Substitutions in a minibinder against a Chitinophagaceae coat protein

The target was a coat protein from Chitinophagaceae, or possibly one domain of it.

Target sequence: MGRIRKGVLGGFSGTVGTVVGSNWKGIEYMRSLPTIKKKRISSQKQLQQQARFAVANRFIRSMSDLYMLTYDDPAANETGVNSALSDVLKRAVVGTYPSFSILYNLVYVSRGSLHNASTANATAEAGAVIRFNWVNTEGSIGKESPNDRVILVAYSSEFNRAVYRKGALRSALTDTLSVPGFVGESLHTWITFLSEDEQDYADSLYTGQIDIQV

Starting binder, a helical design of 92 residues: MEEAKKALREAYKKVMNASFEVMKDFGNEEAEEKYDKLLEELVLVVINKVPEEKKEKMLKVILEVIEGKNGEYFGFIMNKEEFMEKIEEILS

Folding the sequences together gives this model.
Amino acid sequence: MGRIRKGVLGGFSGTVGTVVGSNWKGIEYMRSLPTIKKKRISSQKQLQQQARFAVANRFIRSMSDLYMLTYDDPAANETGVNSALSDVLKRAVVGTYPSFSILYNLVYVSRGSLHNASTANATAEAGAVIRFNWVNTEGSIGKESPNDRVILVAYSSEFNRAVYRKGALRSALTDTLSVPGFVGESLHTWITFLSEDEQDYADSLYTGQIDIQV
Amino acid sequence: MEEAKKALREAYKKVMNASFEVMKDFGNEEAEEKYDKLLEELVLVVINKVPEEKKEKMLKVILEVIEGKNGEYFGFIMNKEEFMEKIEEILS
Repeated sequence: MGRIRKGVLGGFSGTVGTVVGSNWKGIEYMRSLPTIKKKRISSQKQLQQQARFAVANRFIRSMSDLYMLTYDDPAANETGVNSALSDVLKRAVVGTYPSFSILYNLVYVSRGSLHNASTANATAEAGAVIRFNWVNTEGSIGKESPNDRVILVAYSSEFNRAVYRKGALRSALTDTLSVPGFVGESLHTWITFLSEDEQDYADSLYTGQIDIQV
Repeated sequence: MEEAKKALREAYKKVMNASFEVMKDFGNEEAEEKYDKLLEELVLVVINKVPEEKKEKMLKVILEVIEGKNGEYFGFIMNKEEFMEKIEEILS
């Protein structure tokens, strides 16, 4: 059974139970619907939604500065962080309450209209270094430039911490990311590109989970 | 009709953004009050800008977001694309 919606009904009537004229079918319809009074947190459904949201939100906060740039869409009238959070919730959160988790291979760390590499890989190197290699899209028309810059991202789910860096030009085909605080950890990795004028990104490419070597 | 669609999209996004703040901090009365005011504004867009014969359908879509499987607040976050499709379907 529903409760009265304070905000909706209160705004129209000033209080619950006030009818706003006979000509307001929309208002009468809203008043005829099930009413909900929320005084306490949480039916079981609400607990499940809170837990699912919290898993995604915790991840997004680990790299919120990055997401503010890579998911920023002026036309969307929403923050890049919230856009990324919505995308993670819809695409990558799996499981059942209370054991929600993220499938990192379904996560984007950037979105945009540039082409990414056609393929890429990441491998561990000694000294807590991740080596990225990529192959550009042969014959790509206007959607990539040798002067685009790579962005390299690594994330530790255990520590909920990310390392990311703007790196070499796309034409270099390789670059590294130093992660010295993460020896012995397993990091999720992505590669993306930023246009030379810094106005556009690629959709990021997941490059796997890398065990960091001493 | 394009004016009504634009107003609905903008009002929905405001409610969705407020829903994020409620979901990030459950029990925050200020966040819930802001959500309630923006939800009221979305309903008023329907009342003021949607053709009379289509108002009931549009209000039902809003209520399905609130009372659907995702529930209030989270429903506005998860159902954005479906709601935008309903705007086009109902107001075409």

The site was mostly helical, mixing the target's hydrophobic Phe53, Leu85 and Leu89 with polar residues such as Gln49 and Asn82. The binder's first and fourth helices lay against this surface, while its middle helices met the target's N-terminal region. All structures and binding changes described here were computed, with a model judging each predicted interface, and none was measured. Each trial was compared with the parent sequence, meaning the best design up to that point. Substitutions always refer to the binder.

1. Phe20→Ser + Glu40→Tyr was predicted to be severely damaging. In the parent sequence, Phe20 on the first helix rested against target Phe53, Asn82 and Leu85, while Glu40 on the second lay against target Gly11 and Phe12. The variant could not be placed reliably on the target. Serine may have left a hydrophobic patch uncovered, though the tyrosine could share the blame.

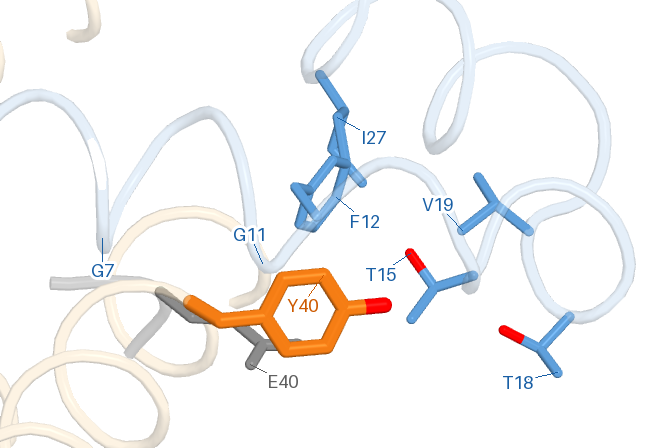
Glu40→Tyr near target Gly11, Phe12 and Ile27, with the old side chain in gray, the new one in orange and target residues in blue. Here and below, any dashes link polar atoms that lie close in one sampled model; the text follows the consensus of the predictions, so the two can differ.

2. Lys24→Tyr + Asp25→Glu + Glu32→Leu was predicted to be advantageous, and all three were carried forward. On the first helix, Tyr24 kept lysine's contact with target Phe53 and its hydrogen bond to Asn82, and also reached Asn57, Arg61 and Leu85. A ring tipped with a hydroxyl plausibly suited this partly oily, partly polar patch. Binder position 25 made no lasting contact and Leu32 only grazed target Arg40, although the binder shifted and the three effects could not be separated.

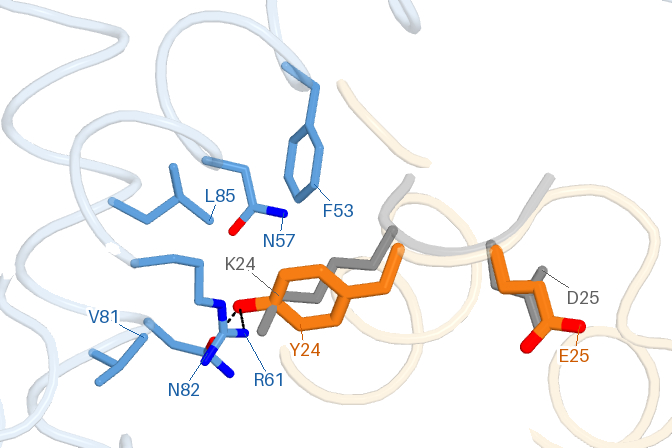
Lys24→Tyr and Asp25→Glu, shown with target Phe53, Asn57, Arg61, Asn82 and Leu85.

3. For Tyr24→Lys + Leu59→Phe, the prediction was damaging. The restored lysine held on to target Phe53 and Asn82 but gave up Asn57, Arg61 and Leu85. On the third helix, Phe59 reached target Gly26, where leucine had had no steady partner. That addition apparently could not replace the tyrosine's broad footprint.

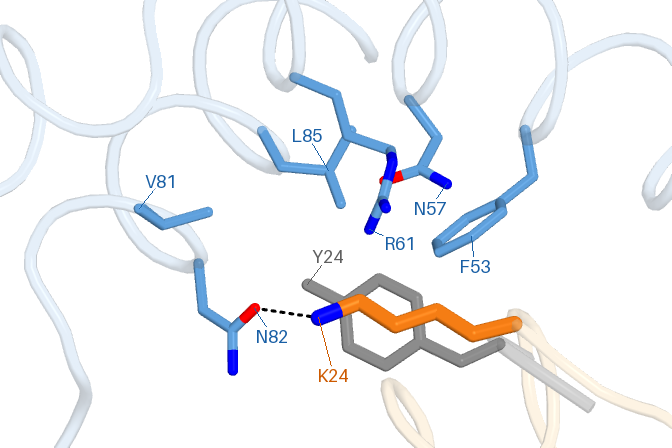
Tyr24→Lys beside target Phe53, Asn57, Arg61 and Asn82.

4. Tyr24→Lys + Leu63→Lys was also predicted to be damaging. This time Lys24 retained only target Phe53. Binder position 63, previously free, met target Tyr29, and the repositioned binder gained other contacts, including a salt bridge from its Glu56 to target Lys25. Two setbacks sharing one reversion suggested that Tyr24 mattered.

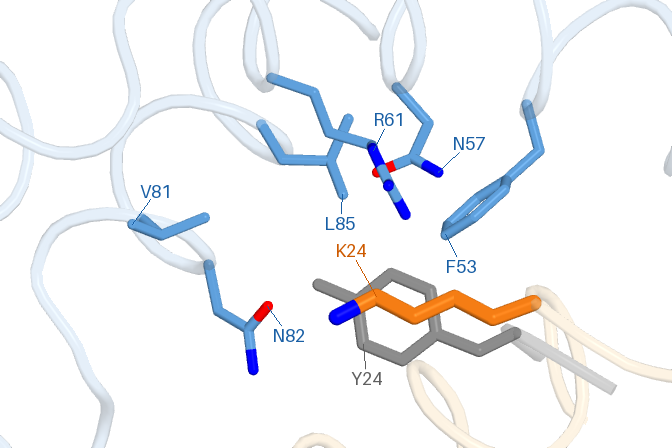
Tyr24→Lys with target Phe53, Val81, Asn82 and Leu85.

5. The model judged Glu40→Phe + Lys55→Glu damaging. Neither original residue had a persistent target contact in the parent sequence. Phe40 merely brushed target Ile27, and Glu55 stayed out of the interface. Leaving an aromatic ring poorly buried may have been costly, but the contacts offered no clear explanation.

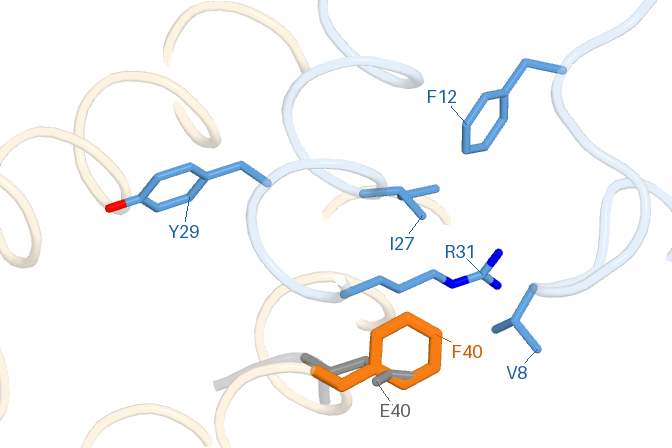
Glu40→Phe near target Phe12, Ile27 and Arg31.

6. Met23→Tyr + Glu52→Ala + Gly68→Ser was predicted to be highly damaging. On the first helix, Met23 had leaned on target Phe53, and tyrosine added Gln49 and Gln50. However, Ser68 lost the backbone hydrogen bond that the loop glycine had made to target Lys45, and Ala52 lost a faint contact with target Ser22. Glycine allows unusual backbone shapes, so either a disturbed loop or the bulkier Tyr23 could have been responsible.

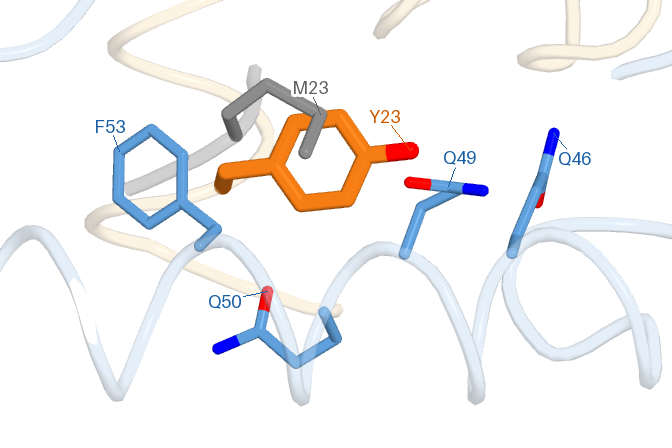
Met23→Tyr beside target Gln46, Gln49, Gln50 and Phe53.

7. Ile47→Gln + Glu81→Val came out as damaging in the prediction. Binder position 47 exchanged a light touch on target Ile27 for packing against Trp24. On the fourth helix, Glu81 had formed a salt bridge with target Lys90, which valine only skimmed. Losing that charge pair was a plausible cause.

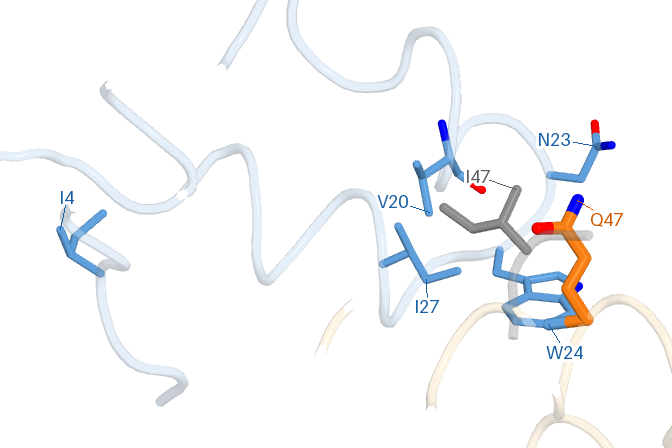
Ile47→Gln near target Asn23, Trp24 and Ile27.

8. Glu72→Arg + Phe74→Trp was predicted to be strongly damaging. Phe74, on the fourth helix, had nestled among target Gln49, Arg52, Phe53 and Leu89. Tryptophan kept all but Arg52, while Arg72 lost glutamate's slight contact with target Gln46. The binder moved, perhaps to accommodate the larger ring, though the charge reversal may also have contributed.

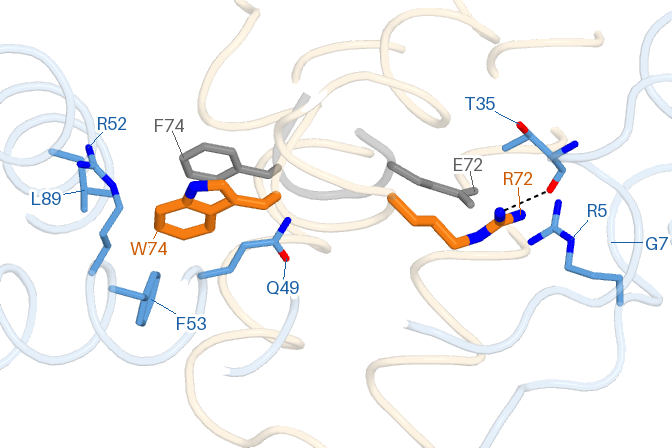
Phe74→Trp and Glu72→Arg, shown with target Gln49, Arg52, Phe53 and Leu89.

9. With Glu33→Leu + Leu59→Tyr, the computed effect was damaging. Binder position 33 stayed clear of the target, and Tyr59 reached target Gly26 where leucine had made no steady contact. The binder also shifted, pairing its Glu40 with target Arg31. These gains did not explain the result.

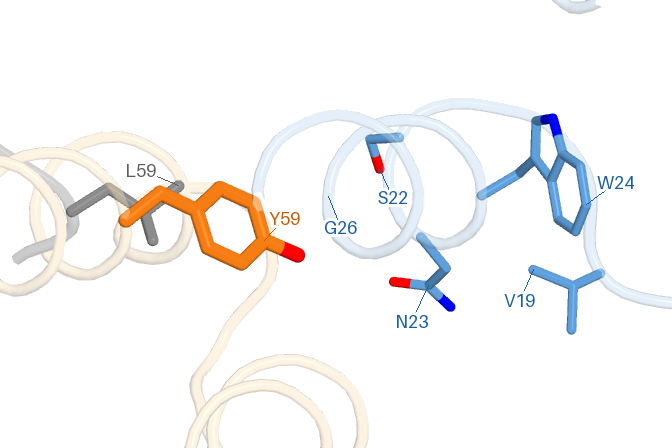
Leu59→Tyr near target Ser22, Trp24 and Gly26.

10. Glu72→Asp + Phe74→Pro was predicted to be severely damaging. Proline made none of phenylalanine's contacts with target Gln49, Arg52, Phe53 and Leu89, and Asp72 no longer touched target Gln46. The hydrogen bond between binder Gly68 and target Lys45 also disappeared. Proline is compact and lacks a backbone amide hydrogen, so it probably vacated the patch and may have distorted the fourth helix.

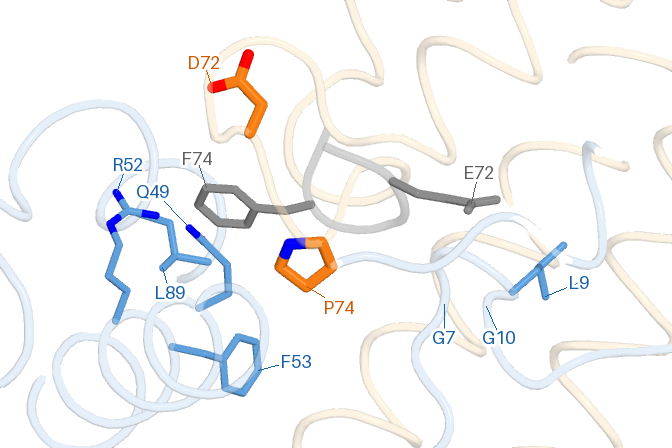
Phe74→Pro and Glu72→Asp, shown with target Gln49, Arg52, Phe53 and Leu89.

11. Asp36→Tyr + Gly71→Gln was predicted to be tolerated, with essentially no change, and the parent sequence stayed. On the second helix, position 36 traded a salt bridge with target Arg31 for packing against Pro34. Gln71 brushed target Lys45, as glycine had, and Gln49 too. The exchanges may have balanced out or simply mattered little.

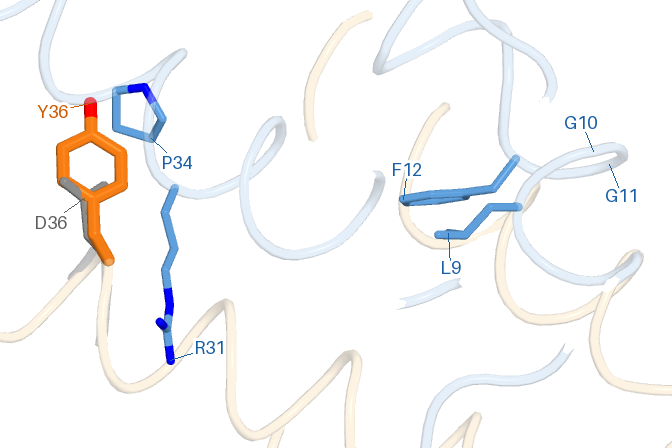
Asp36→Tyr near target Phe12, Arg31 and Pro34.

12. The model found Met23→Tyr + Glu29→Tyr highly damaging. Tyr23 again spread from target Phe53 to Gln49 and Gln50, now adding a hydrogen bond to Gln46. Binder position 29 lost light contacts with target Lys38 and Arg40, and binder Asn17 lost its hydrogen bond to the backbone of target Asn77. Both Tyr23 variants fared badly despite extra contacts, hinting that a rigid ring here displaced the binder, although neither tested it alone.

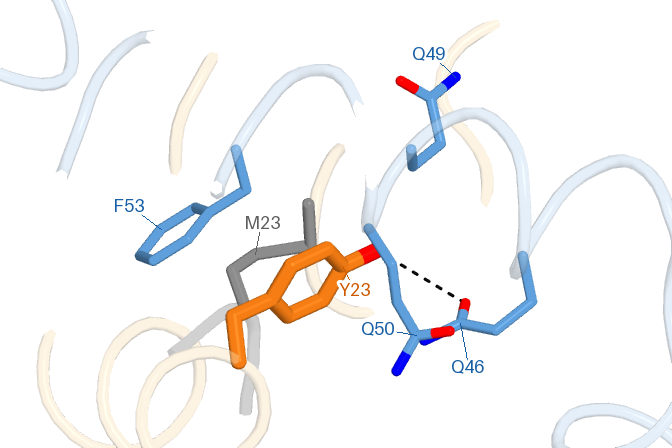
Met23→Tyr among target Gln46, Gln49, Gln50 and Phe53.

13. Lys13→Gln + Phe74→Met was predicted to be advantageous, and both entered the parent sequence. Lys13 had only skimmed the target loop from Ala75 to Asn77, whereas glutamine settled against Asn77. Met74 kept target Gln49, Phe53 and Leu89 while releasing Arg52. Tryptophan had kept the same partners, so a flexible chain may have fitted them more comfortably than a large ring, though Gln13 could also account for the gain.

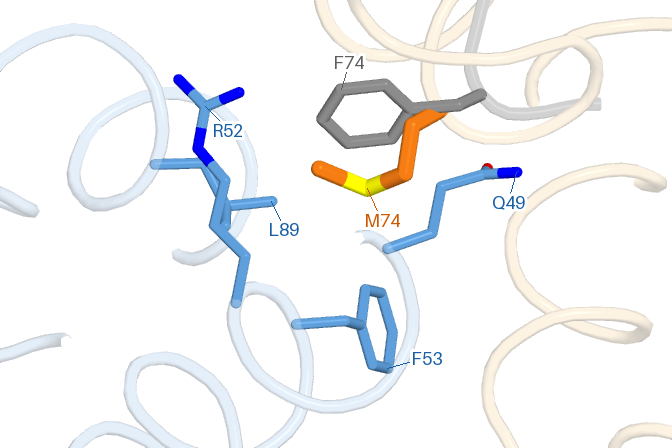
Phe74→Met among target Gln49, Arg52, Phe53 and Leu89.

14. For Glu40→Lys + Asn70→Tyr, the prediction was advantageous, and the pair was kept. In the loop before the fourth helix, position 70 gave up a hydrogen bond to target Arg52 and laid its new ring against Gln49. Binder position 40 had no stable contact before or after. The added packing may have helped, but so might the altered charge or the binder's change of position.

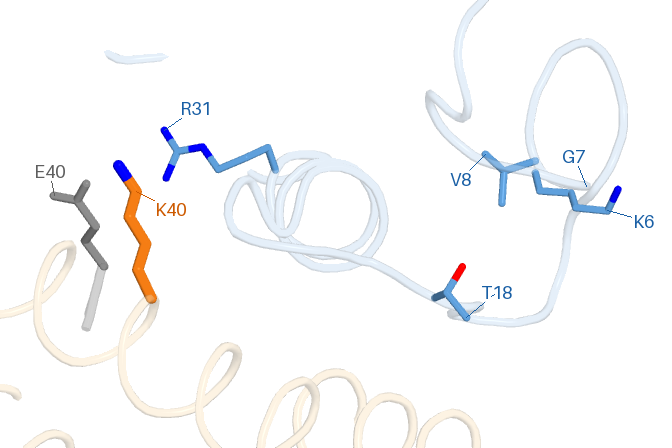
Glu40→Lys, shown with target Lys6, Val8 and Arg31.

15. Met16→Thr + Phe26→Met was predicted to be tolerated but neutral, and was not adopted. Binder Met16 had grazed target Glu78 and Ser86, and threonine grazed only Glu78. In the loop after the first helix, Met26 rested on target Gln50 just as phenylalanine had, suggesting that this contact did not need an aromatic ring.

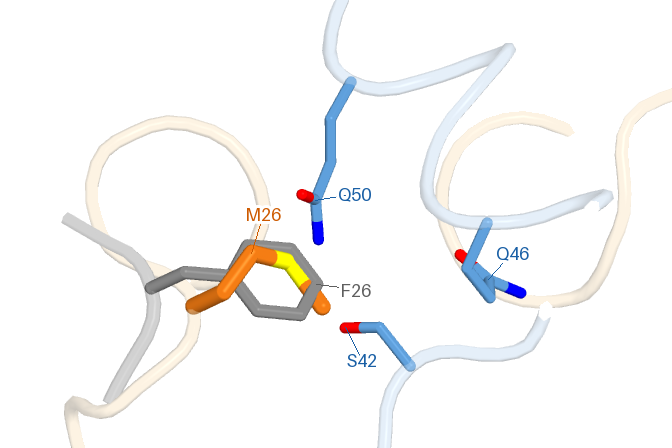
Phe26→Met near target Ser42, Gln46 and Gln50.

16. Tyr24→Trp + Leu63→Phe had a damaging predicted effect. By now Tyr24 packed against target Phe53, Asn57 and Leu85 and formed hydrogen bonds with Arg61 and Asn82. Tryptophan kept only Phe53, while the previously unengaged binder position 63 reached target Tyr29. Together with the lysine trials, this suggested that tyrosine's shape and hydroxyl counted for more than aromatic bulk alone.

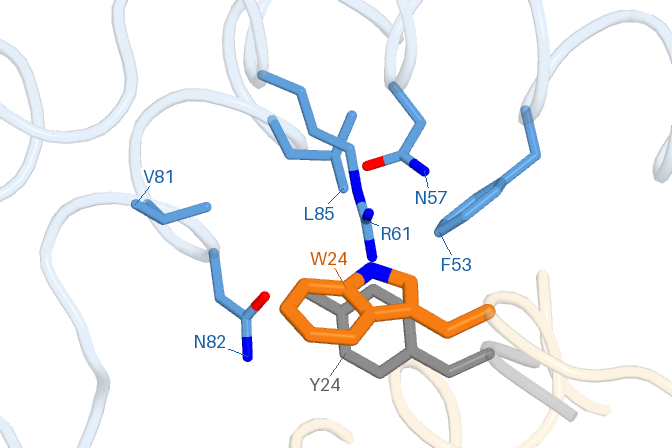
Tyr24→Trp beside target Phe53, Asn57, Arg61 and Asn82.

17. Phe20→Arg + Tyr70→Phe was predicted to be strongly damaging. Arg20 retained target Phe53, Asn82 and Leu85, adding hydrogen bonds to Asn82 and Ser86 and a salt bridge to Glu78. Binder Lys80 lost its own bridge to that glutamate, while Phe70 still lay on target Gln49. Burying a charge against hydrophobic residues probably cost more than the new bonds returned.

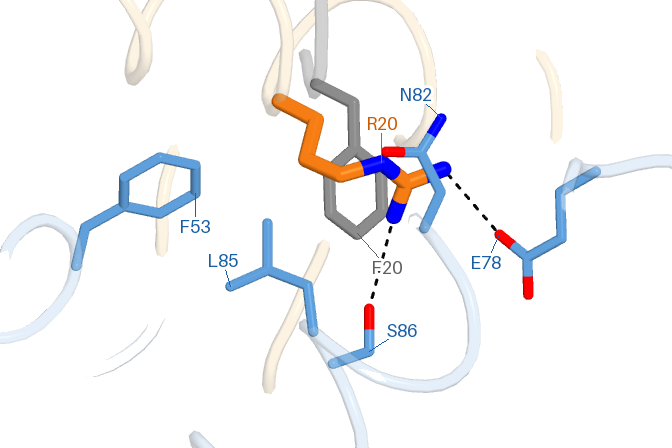
Phe20→Arg among target Phe53, Glu78, Asn82, Leu85 and Ser86.

18. Leu44→His + Glu67→Asp was tolerated in the model, with no clear difference, so the parent sequence stood. Binder position 44 had no steady partner either way, and both acids at position 67 only brushed target Lys45. Binder Tyr24 lost its hydrogen bond to target Arg61, as it also had in trial 15, suggesting that this bond was dispensable.

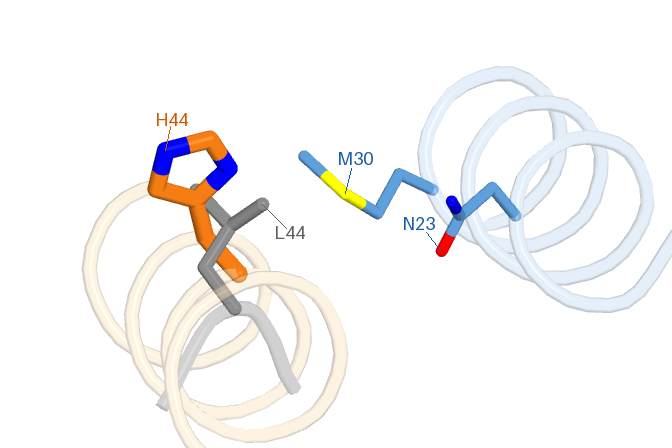
Leu44→His, shown with target Asn23 and Met30.

The best design came from trial 14 and was predicted to bind far better than the start. It carried Lys13→Gln + Lys24→Tyr + Asp25→Glu + Glu32→Leu + Glu40→Lys + Asn70→Tyr + Phe74→Met.

Final sequence: MEEAKKALREAYQKVMNASFEVMYEFGNEEALEKYDKLLKELVLVVINKVPEEKKEKMLKVILEVIEGKYGEYMGFIMNKEEFMEKIEEILS

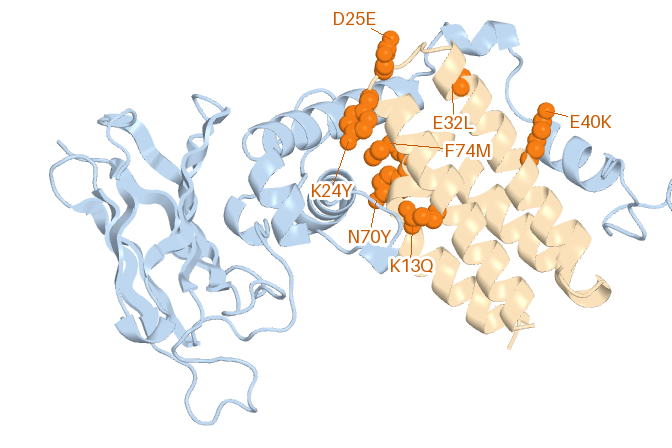
The final complex, with the target in pale blue, the binder in pale orange and side chains that differ from the start as orange spheres.

The predictions favored a binder that surrounded target Phe53 from its first and fourth helices. That meant a hydrophobic ring at binder position 20, flexible methionines at 23 and 74, and a tyrosine at 24 that could both pack and bond to target Asn82. Around this core, binder Gln13 and Asn17 held target Asn77, binder Tyr70 covered target Gln49, and binder Met78 lay on target Leu89 and Lys90. Binder Gly68 bonded through its backbone to target Lys45, while binder Glu29 and Lys80 paired with target Arg40 and Glu78, respectively.

Because substitutions always came in groups, these preferences remain inferences. The predictions argued against serine or arginine at binder position 20, tyrosine at 23, lysine or tryptophan at 24, and tryptophan or proline at 74. Designs with aromatic rings at 40, 59 or 63, reaching toward the target's N-terminal region, never came out ahead. Overall, the model favored a close chemical fit around target Phe53 over simply adding contacts.